Engineer: The target is a head decoration protein from Actinomycetes, and the binder is a 65-residue minibinder.

Target sequence: MTDISVVSTGYQVENRSWLISAHGTDPGTNPSVVLDLSKFTAGTHFPNGFIPSGIALGKVTATGLYGPYDNTATDGRETAAGHLFSTLGVRTGQTKVGGALVVHGFIRESKLPFTIDTAGKTDLKSSIIYS

Starting binder: SREELEMLMEMYQELQGMYQQLQQRYQELMQSGNGSPEEMQEIMEDMQDIQRMMMKAQRMIMELQ

Predicted starting complex, target first:
């Protein structure tokens, strides 16, 4: 019997170990963003109903909304814009969710919920240092 | 560019400040006896991460000069 299950939600909501928390990011300097949930894949990005903090995001040029960074995209998400600051719950049928974007800071790459490739790190190299 | 260099130098100074704060916190917990082993290890791991980031920032600063 496997007793190890990711039980929701409050346990996972504030796992921000990917961001050096002793100094945090300036809370007032994290831009507010709106995520386009149609750009996310439920089984990949929120299989437990939550988009984890630390996922790299890219801006969809046509709408100004944000989706997962994807270097193979052609809609603007091929350029990393930052990392999601707070874990976000996603309800059935929801199309958008508000969040905050970390655009400057110090990130423990090994603690990110999804890897960011060299191209994505290069997009942010003047504003984010990865460990 | 000059803007990139200035940003990196600011980030380096911020890392130095964080390192100093963690050193002070570590000493306080040692002297008080109130630090759990887990908390003390977490501080040490954070200091190591910050030190690595300082080295990366220094290298990037050198490459822009």
């Amino acid at each position: 019997m496997t007793d190890i299950s990711v039980v929701s939600t409050g346990y996972q909501v504030e796992n921000r170990s990917w961001l050096i928390s002793a100094h945090g990011t300036d809370p007032g300097t994290n831009p507010s963003v709106v995520l386009d949930l149609s750009k996310f894949t439920a089984g990949t990005h929120f299989p437990n109903g939550f988009i984890p903090s630390g996922i790299a995001l890219g801006k969809v040029t046509a709408t100004g909304l944000y989706g997962p960074y994807d270097n193979t995209a052609t809609d603007g998400r091929e350029t990393a814009a930052g990392h999601l600051f707070s874990t976000l719950g996603v309800r059935t049928g929801q199309t958008k969710v508000g969040g905050a974007l970390v655009v400057h800071g110090f990130i423990r790459e090994s603690k990110l919920p999804f890897t960011i490739d060299t191209a994505g790190k290069t997009d942010l190299k003047s504003s984010i240092i990865y460990s | 560019s000059r803007e990139e260099l200035e940003m990196l130098m600011e980030m380096y100074q911020e890392l130095q400040g964080m390192y100093q704060q963690l050193q002070q916190r570590y000493q306080e917990l040692m002297q008080s006896g109130n630090g759990s082993p887990e908390e003390m290890q977490e501080i040490m791991e954070d200091m190591q991460d910050i030190q690595r980031m300082m080295m990366k920032a220094q290298r990037m600063i050198m490459e822009l000069q």

Where do they meet?

Analyst: Every structure and outcome here is a computer prediction, with nothing measured in a lab. The site centres on the target's strand residues F106, I107 and I128 to Y130, with nearby loops. On binder helix 1, M11, E14, L15 and M18 gather around target F106. On helix 2, M53 lies against target I20, F106, I107, I129 and S131, while D46 and D49 form salt bridges with target R108.

Engineer: With that as the working design, what does M11W do?

Analyst: It underperforms in silico. Binder M11 rests against target F106, S127, I128 and I129, and with tryptophan there is no reliable placement for the binder. A rigid double ring may not fit where a flexible chain does.

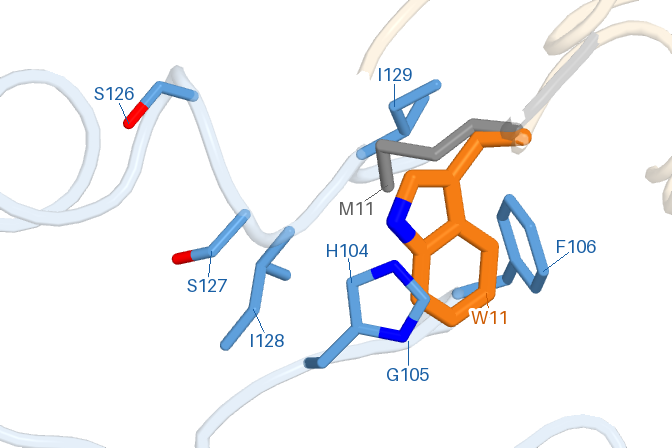
M11W is overlaid on the earlier pose near target F106 and S127 to I129, with the old side chain gray, the new one orange and target residues blue. The close-ups each come from a single predicted structure, whose polar contacts are dashed; the description keeps to bonds found in a majority of the models.

Engineer: And M18V?

Analyst: This substitution is predicted to be harmful. The methionine reaches target F106, whereas the valine design has no dependable pose. Valine is shorter and branches next to the backbone, which may cost both reach and helix stability.

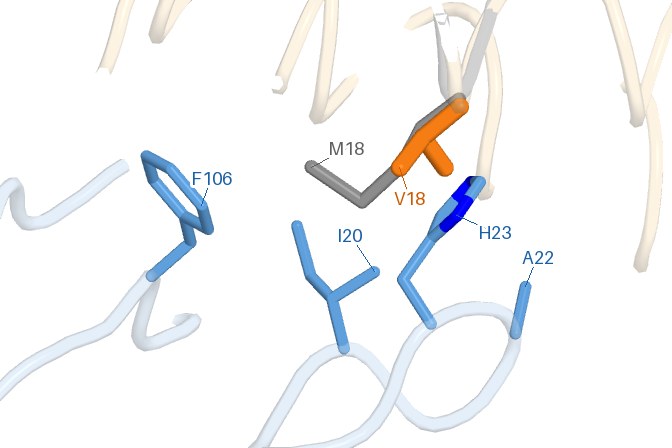
M18V is laid onto the earlier pose beside target I20, A22, H23 and F106.

Engineer: What about D46W, on helix 2?

Analyst: It underperforms in silico. Tryptophan cannot keep the aspartate's salt bridge to target R108. Lost charge or added bulk could be responsible, but the modelled complex is too uncertain to tell.

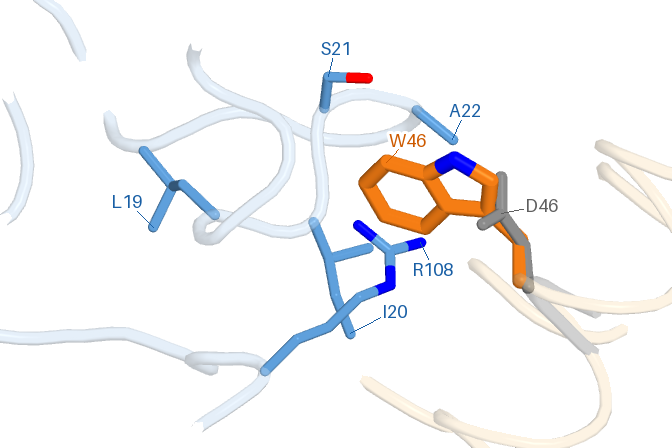
D46W is superimposed on the earlier pose near target I20, S21 and R108.

Engineer: How does M18S fare?

Analyst: Serine is predicted to be harmful too, and leaves the binder's placement unclear. Small, polar and a modest helix former, it is plausibly a poor replacement for a methionine lying against target F106.

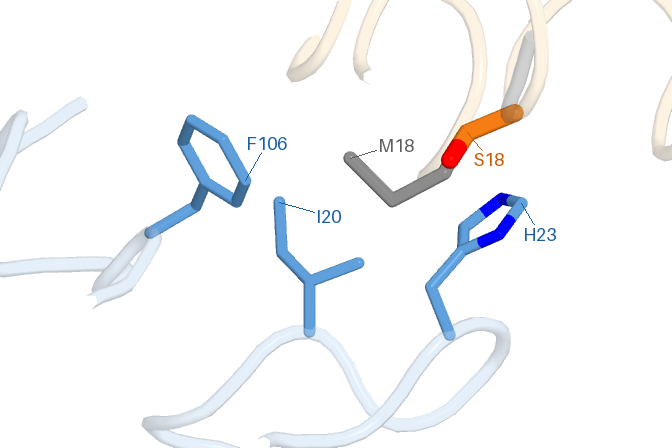
M18S appears on the earlier pose with target I20, H23 and F106.

Engineer: And L15I?

Analyst: It is predicted to be harmless but brings no gain, so leucine stays. Both isomers touch target F106. Elsewhere, binder M7 and E10 pick up target H23, and binder M11 trades target S127, I128 and I129 for G105.

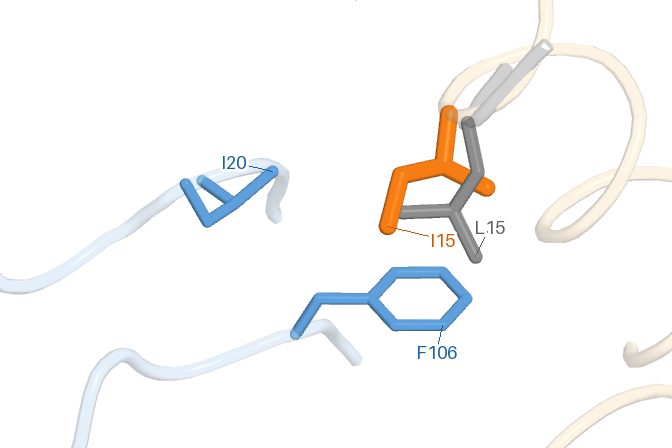
L15I is shown near target I20 and F106, with the old binder laid onto the new pose.

Engineer: What happens with D46E?

Analyst: It outperforms the start in silico and becomes the working design. Binder E46 lies against target R108 without the aspartate's salt bridge. Meanwhile, binder E45 gains a bridge to target K111 and binder M53 reaches target R108, though binder M11 leaves target S127 and I128. The longer side chain may let helix 2 sit better along this basic patch.

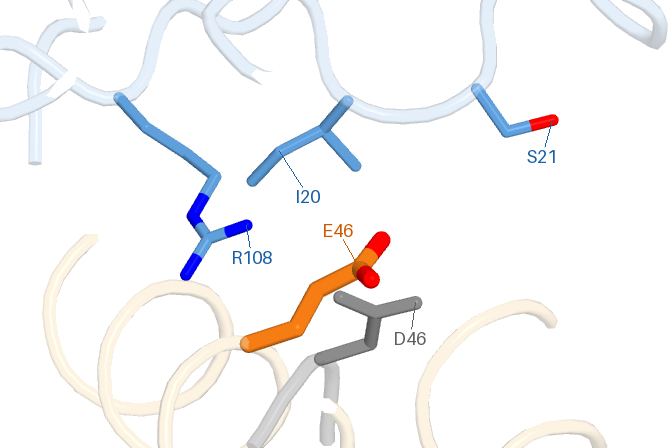
D46E is shown with target I20, S21 and R108.

Engineer: How about E46D/A57S?

Analyst: The pair underperforms badly in silico. Binder E46 had leaned on target R108 and binder A57 had grazed target I129, but now no trustworthy pose emerges. Undoing the previous gain probably explains part of the drop, and a hydroxyl beside isoleucine may add to it.

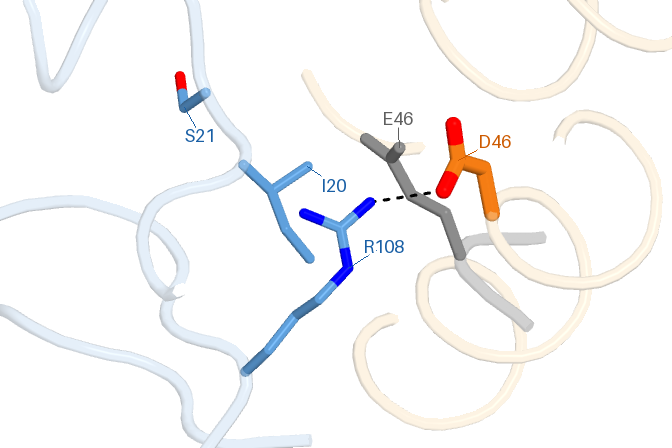
E46D is shown beside target I20, S21 and R108.

Engineer: And M7T/L8R?

Analyst: This design outperforms the working design by a wide margin in silico, and both substitutions carry forward. Binder L8 had no lasting contact, but R8 hydrogen-bonds to the backbone of target K125 and rests on S126. Binder M7 only brushed target H104 and S126, T7 has no stable partner, and binder M11 regains target S127. Arginine's long reach to a backbone acceptor is a plausible cause, though neither substitution is seen alone.

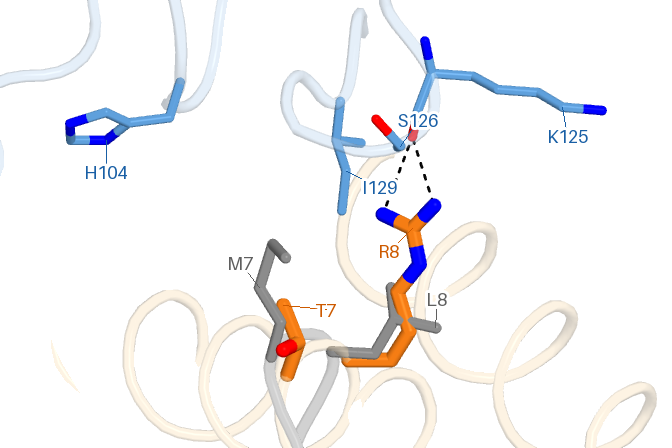
M7T/L8R is shown with target H104, K125, S126 and I129.

Engineer: What does M18F do?

Analyst: It is predicted to be helpful and joins the working design. By now binder M18 touches target I20, A22 and F106, and phenylalanine keeps these while adding S21. Its broad ring seems to suit the surface between that loop and the target's aromatic side chain.

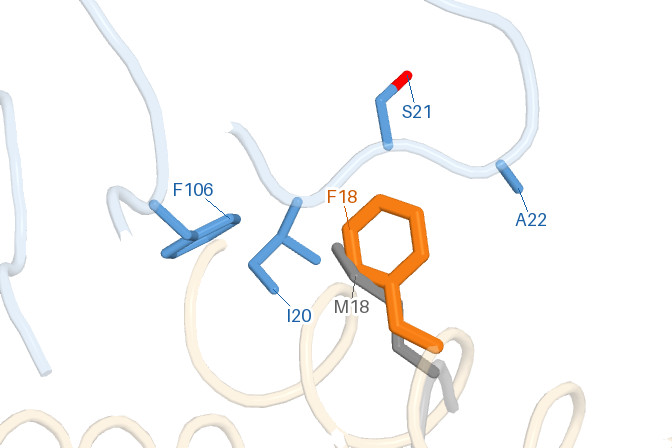
M18F is shown against target I20, S21, A22 and F106.

Engineer: And R8D/E42D?

Analyst: Together they underperform in silico. Binder D8 loses the arginine's hold on target K125 and S126. On helix 2, E42 had formed salt bridges with target R108 and K111, while D42 scarcely reaches R108. Either loss could matter, and the second suggests that an acid needs length as well as charge here.

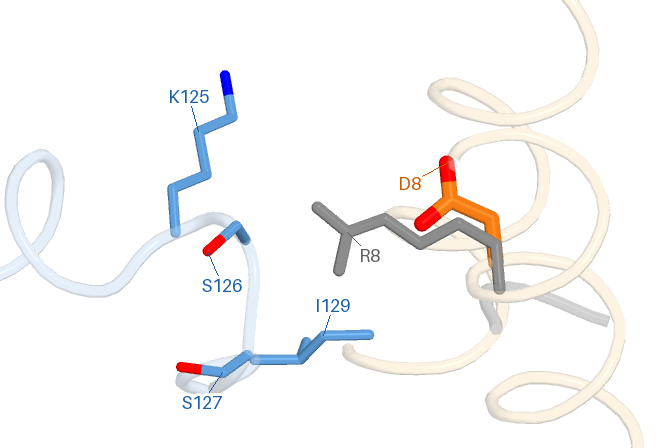
R8D is shown near target K125, S126, S127 and I129.

Engineer: How does L15F fare?

Analyst: It is predicted to be very harmful. Leucine sits against target F106, and with phenylalanine the binder cannot be placed with confidence. The larger ring probably crowds this spot.

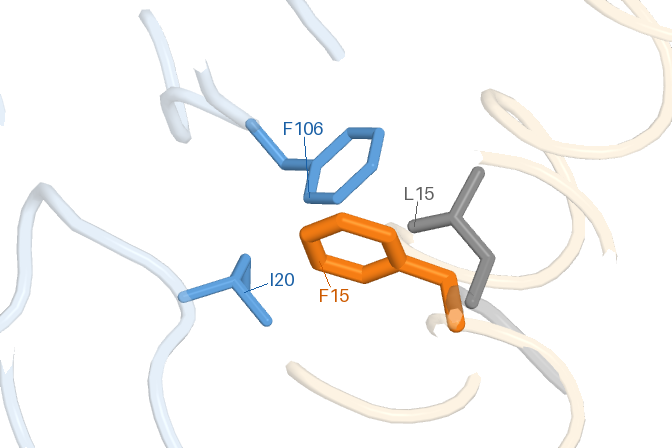
L15F is overlaid on the earlier pose beside target I20 and F106.

Engineer: What about F18I?

Analyst: Isoleucine underperforms in silico. It keeps target I20 and F106 but gives up S21 and A22, and binder E46 loses target I20. As with valine, branching near the backbone may sit awkwardly at this helical position.

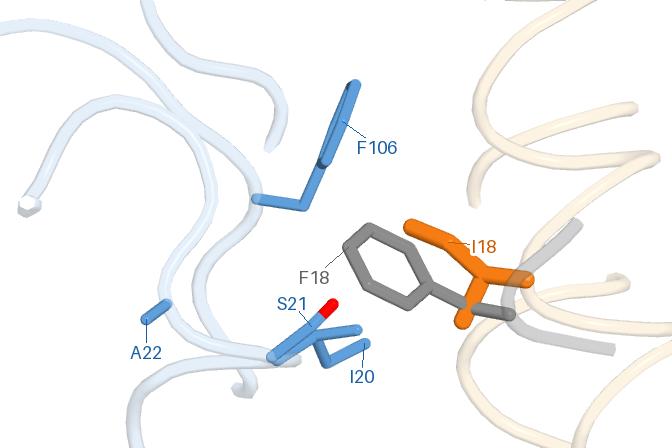
F18I is shown with target I20, S21, A22 and F106.

Engineer: And L15V?

Analyst: That design underperforms severely in silico. Valine still touches target F106, so the contacts alone do not explain it. Since isoleucine was tolerated earlier and phenylalanine was not, the position may need about leucine's volume.

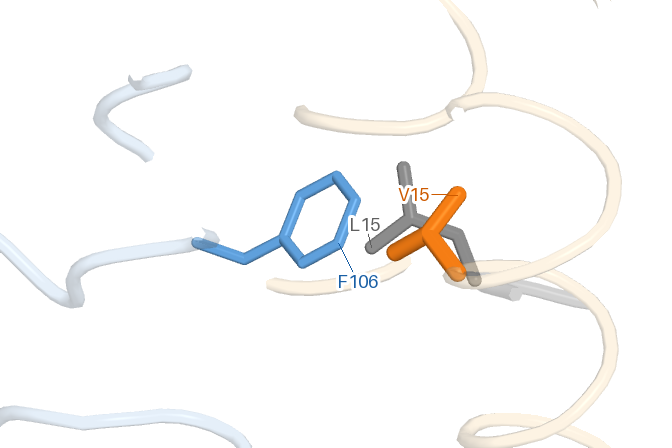
L15V is shown beside target F106.

Engineer: What comes of A57D?

Analyst: The prediction is that it is very harmful. Alanine on helix 2 only skimmed target I129, whereas aspartate presses against it. Binder K56 loses that same residue, and binder M11 loses target S127. The likely cost is a charge taken partly out of water and set against a hydrophobic side chain.

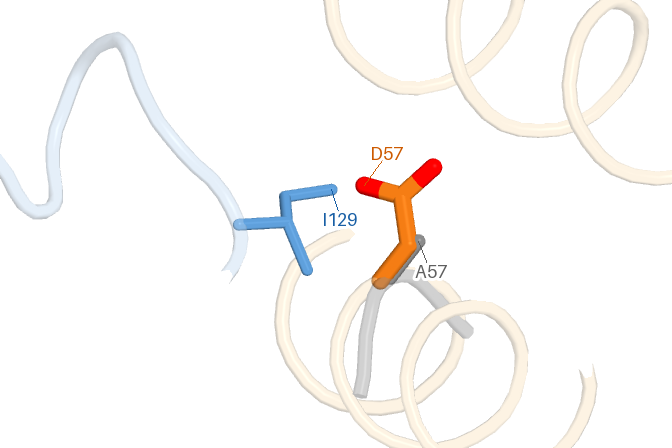
A57D is shown next to target I129.

Engineer: And L15A/E42S?

Analyst: In silico, this pair underperforms by a long way. Binder A15 still meets target F106, but S42 loses the bridges to target R108 and K111. Binder E45 also loses its bridge to target K111, while binder M11 gains target H104. Thinner packing and lost charge pairing may both contribute.

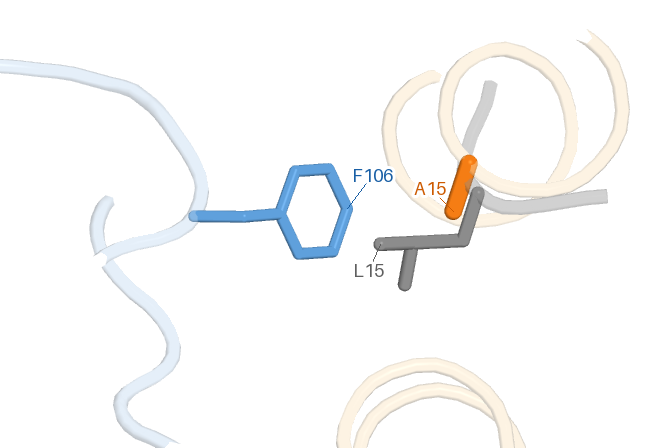
L15A is shown with target F106.

Engineer: What does M11A do?

Analyst: It is predicted to be harmful. Alanine retains target F106 but falls short of S127 and I129, and binder F18 slips off target A22. Methionine's value appears to lie in spanning both strands.

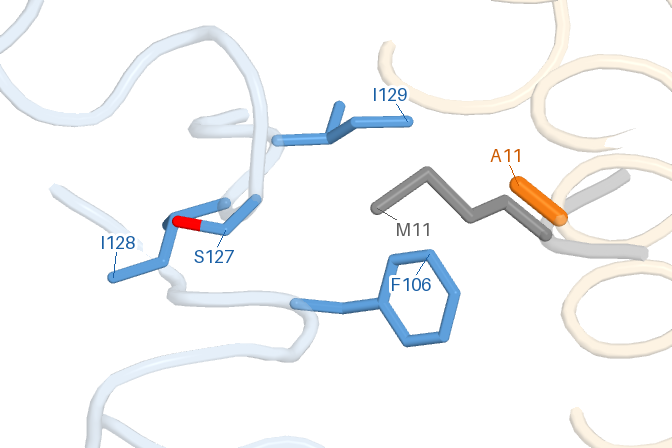
M11A is shown near target F106, S127, I128 and I129.

Engineer: And M11I?

Analyst: It underperforms heavily in silico. Methionine's span across target F106, S127 and I129 gives way to an uncertain pose. Taken with tryptophan and alanine, this suggests a need for a long, unbranched, flexible side chain.

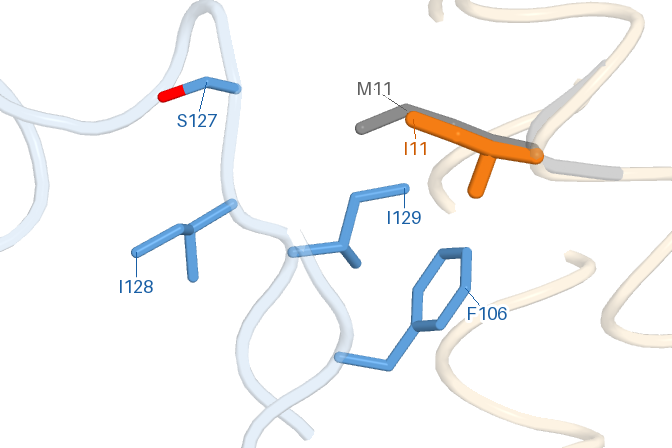
M11I is laid onto the earlier pose by target F106, S127, I128 and I129.

Engineer: How about R8M/E46L?

Analyst: The combination is predicted to be harmful. Binder M8 touches target I129 instead of K125 and S126, and its side chain cannot donate arginine's hydrogen bond. Binder L46 keeps the glutamate's contacts with target I20 and R108, but binder E42 loses its salt bridges, and binder M11 shifts from target S127 to H23 and G105. Lost polar interactions may be the cause, though the blame cannot be divided between the substitutions.

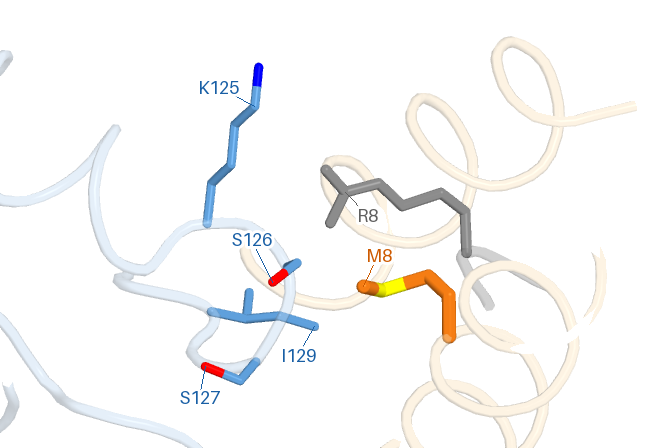
R8M is shown with target K125, S126, S127 and I129.

Engineer: And F18A?

Analyst: It is predicted to be harmless, about level with the working design, which keeps F18. Alanine only brushes target I20 and A22, giving up the ring's packing there and on S21 and F106, so contacts do not explain the result. Perhaps its strong preference for helices compensates in a way that valine, serine and isoleucine cannot, although the valine and serine results come from the starting binder.

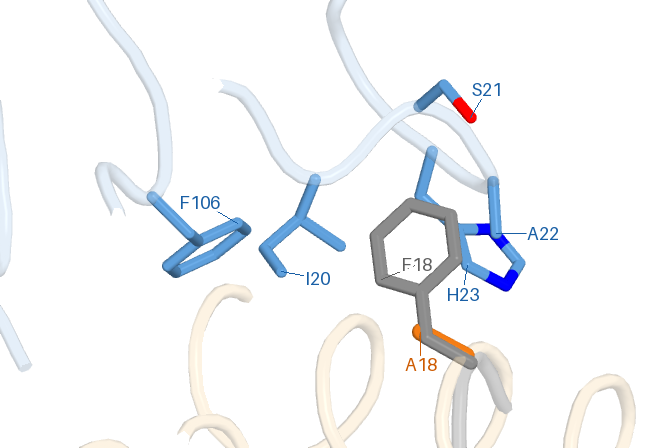
F18A is shown near target I20, S21, A22, H23 and F106.

Engineer: Which design comes out best overall?

Analyst: The one carrying M7T/L8R/M18F/D46E, which far outperforms the start in silico and has a confidently predicted interface.

Final binder: SREELETRMEMYQELQGFYQQLQQRYQELMQSGNGSPEEMQEIMEEMQDIQRMMMKAQRMIMELQ

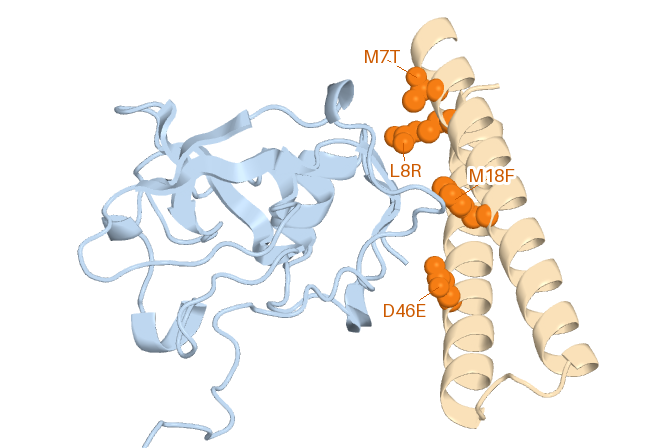
The whole final complex is shown with the target pale blue, the binder pale orange and the side chains of M7T/L8R/M18F/D46E as orange spheres.

Engineer: So what does this target want from a binder?

Analyst: The predictions favor a closely fitted hydrophobic centre around target F106, with flexible methionine at binder position 11 and something of leucine's size at 15. At binder position 18, phenylalanine does better than methionine, yet alanine does about as well, so the ring is optional. Binder M53 spreads across both target strands, D49 pairs with target R108 and K56 bonds to the backbone of target Y130, though no substitution probes these three.

At the edges, the predictions favor long polar side chains: binder R8 reaching the backbone of target K125, and glutamates at binder positions 42, 45 and 46 facing target R108 and K111. Of these, only E46 is supported by a single substitution. They disfavor aromatic bulk at binder positions 11 and 15, shrinking either one, branching next to the backbone at 11 or 18, serine at 18, tryptophan at 46, and an acid at 57 against target I129.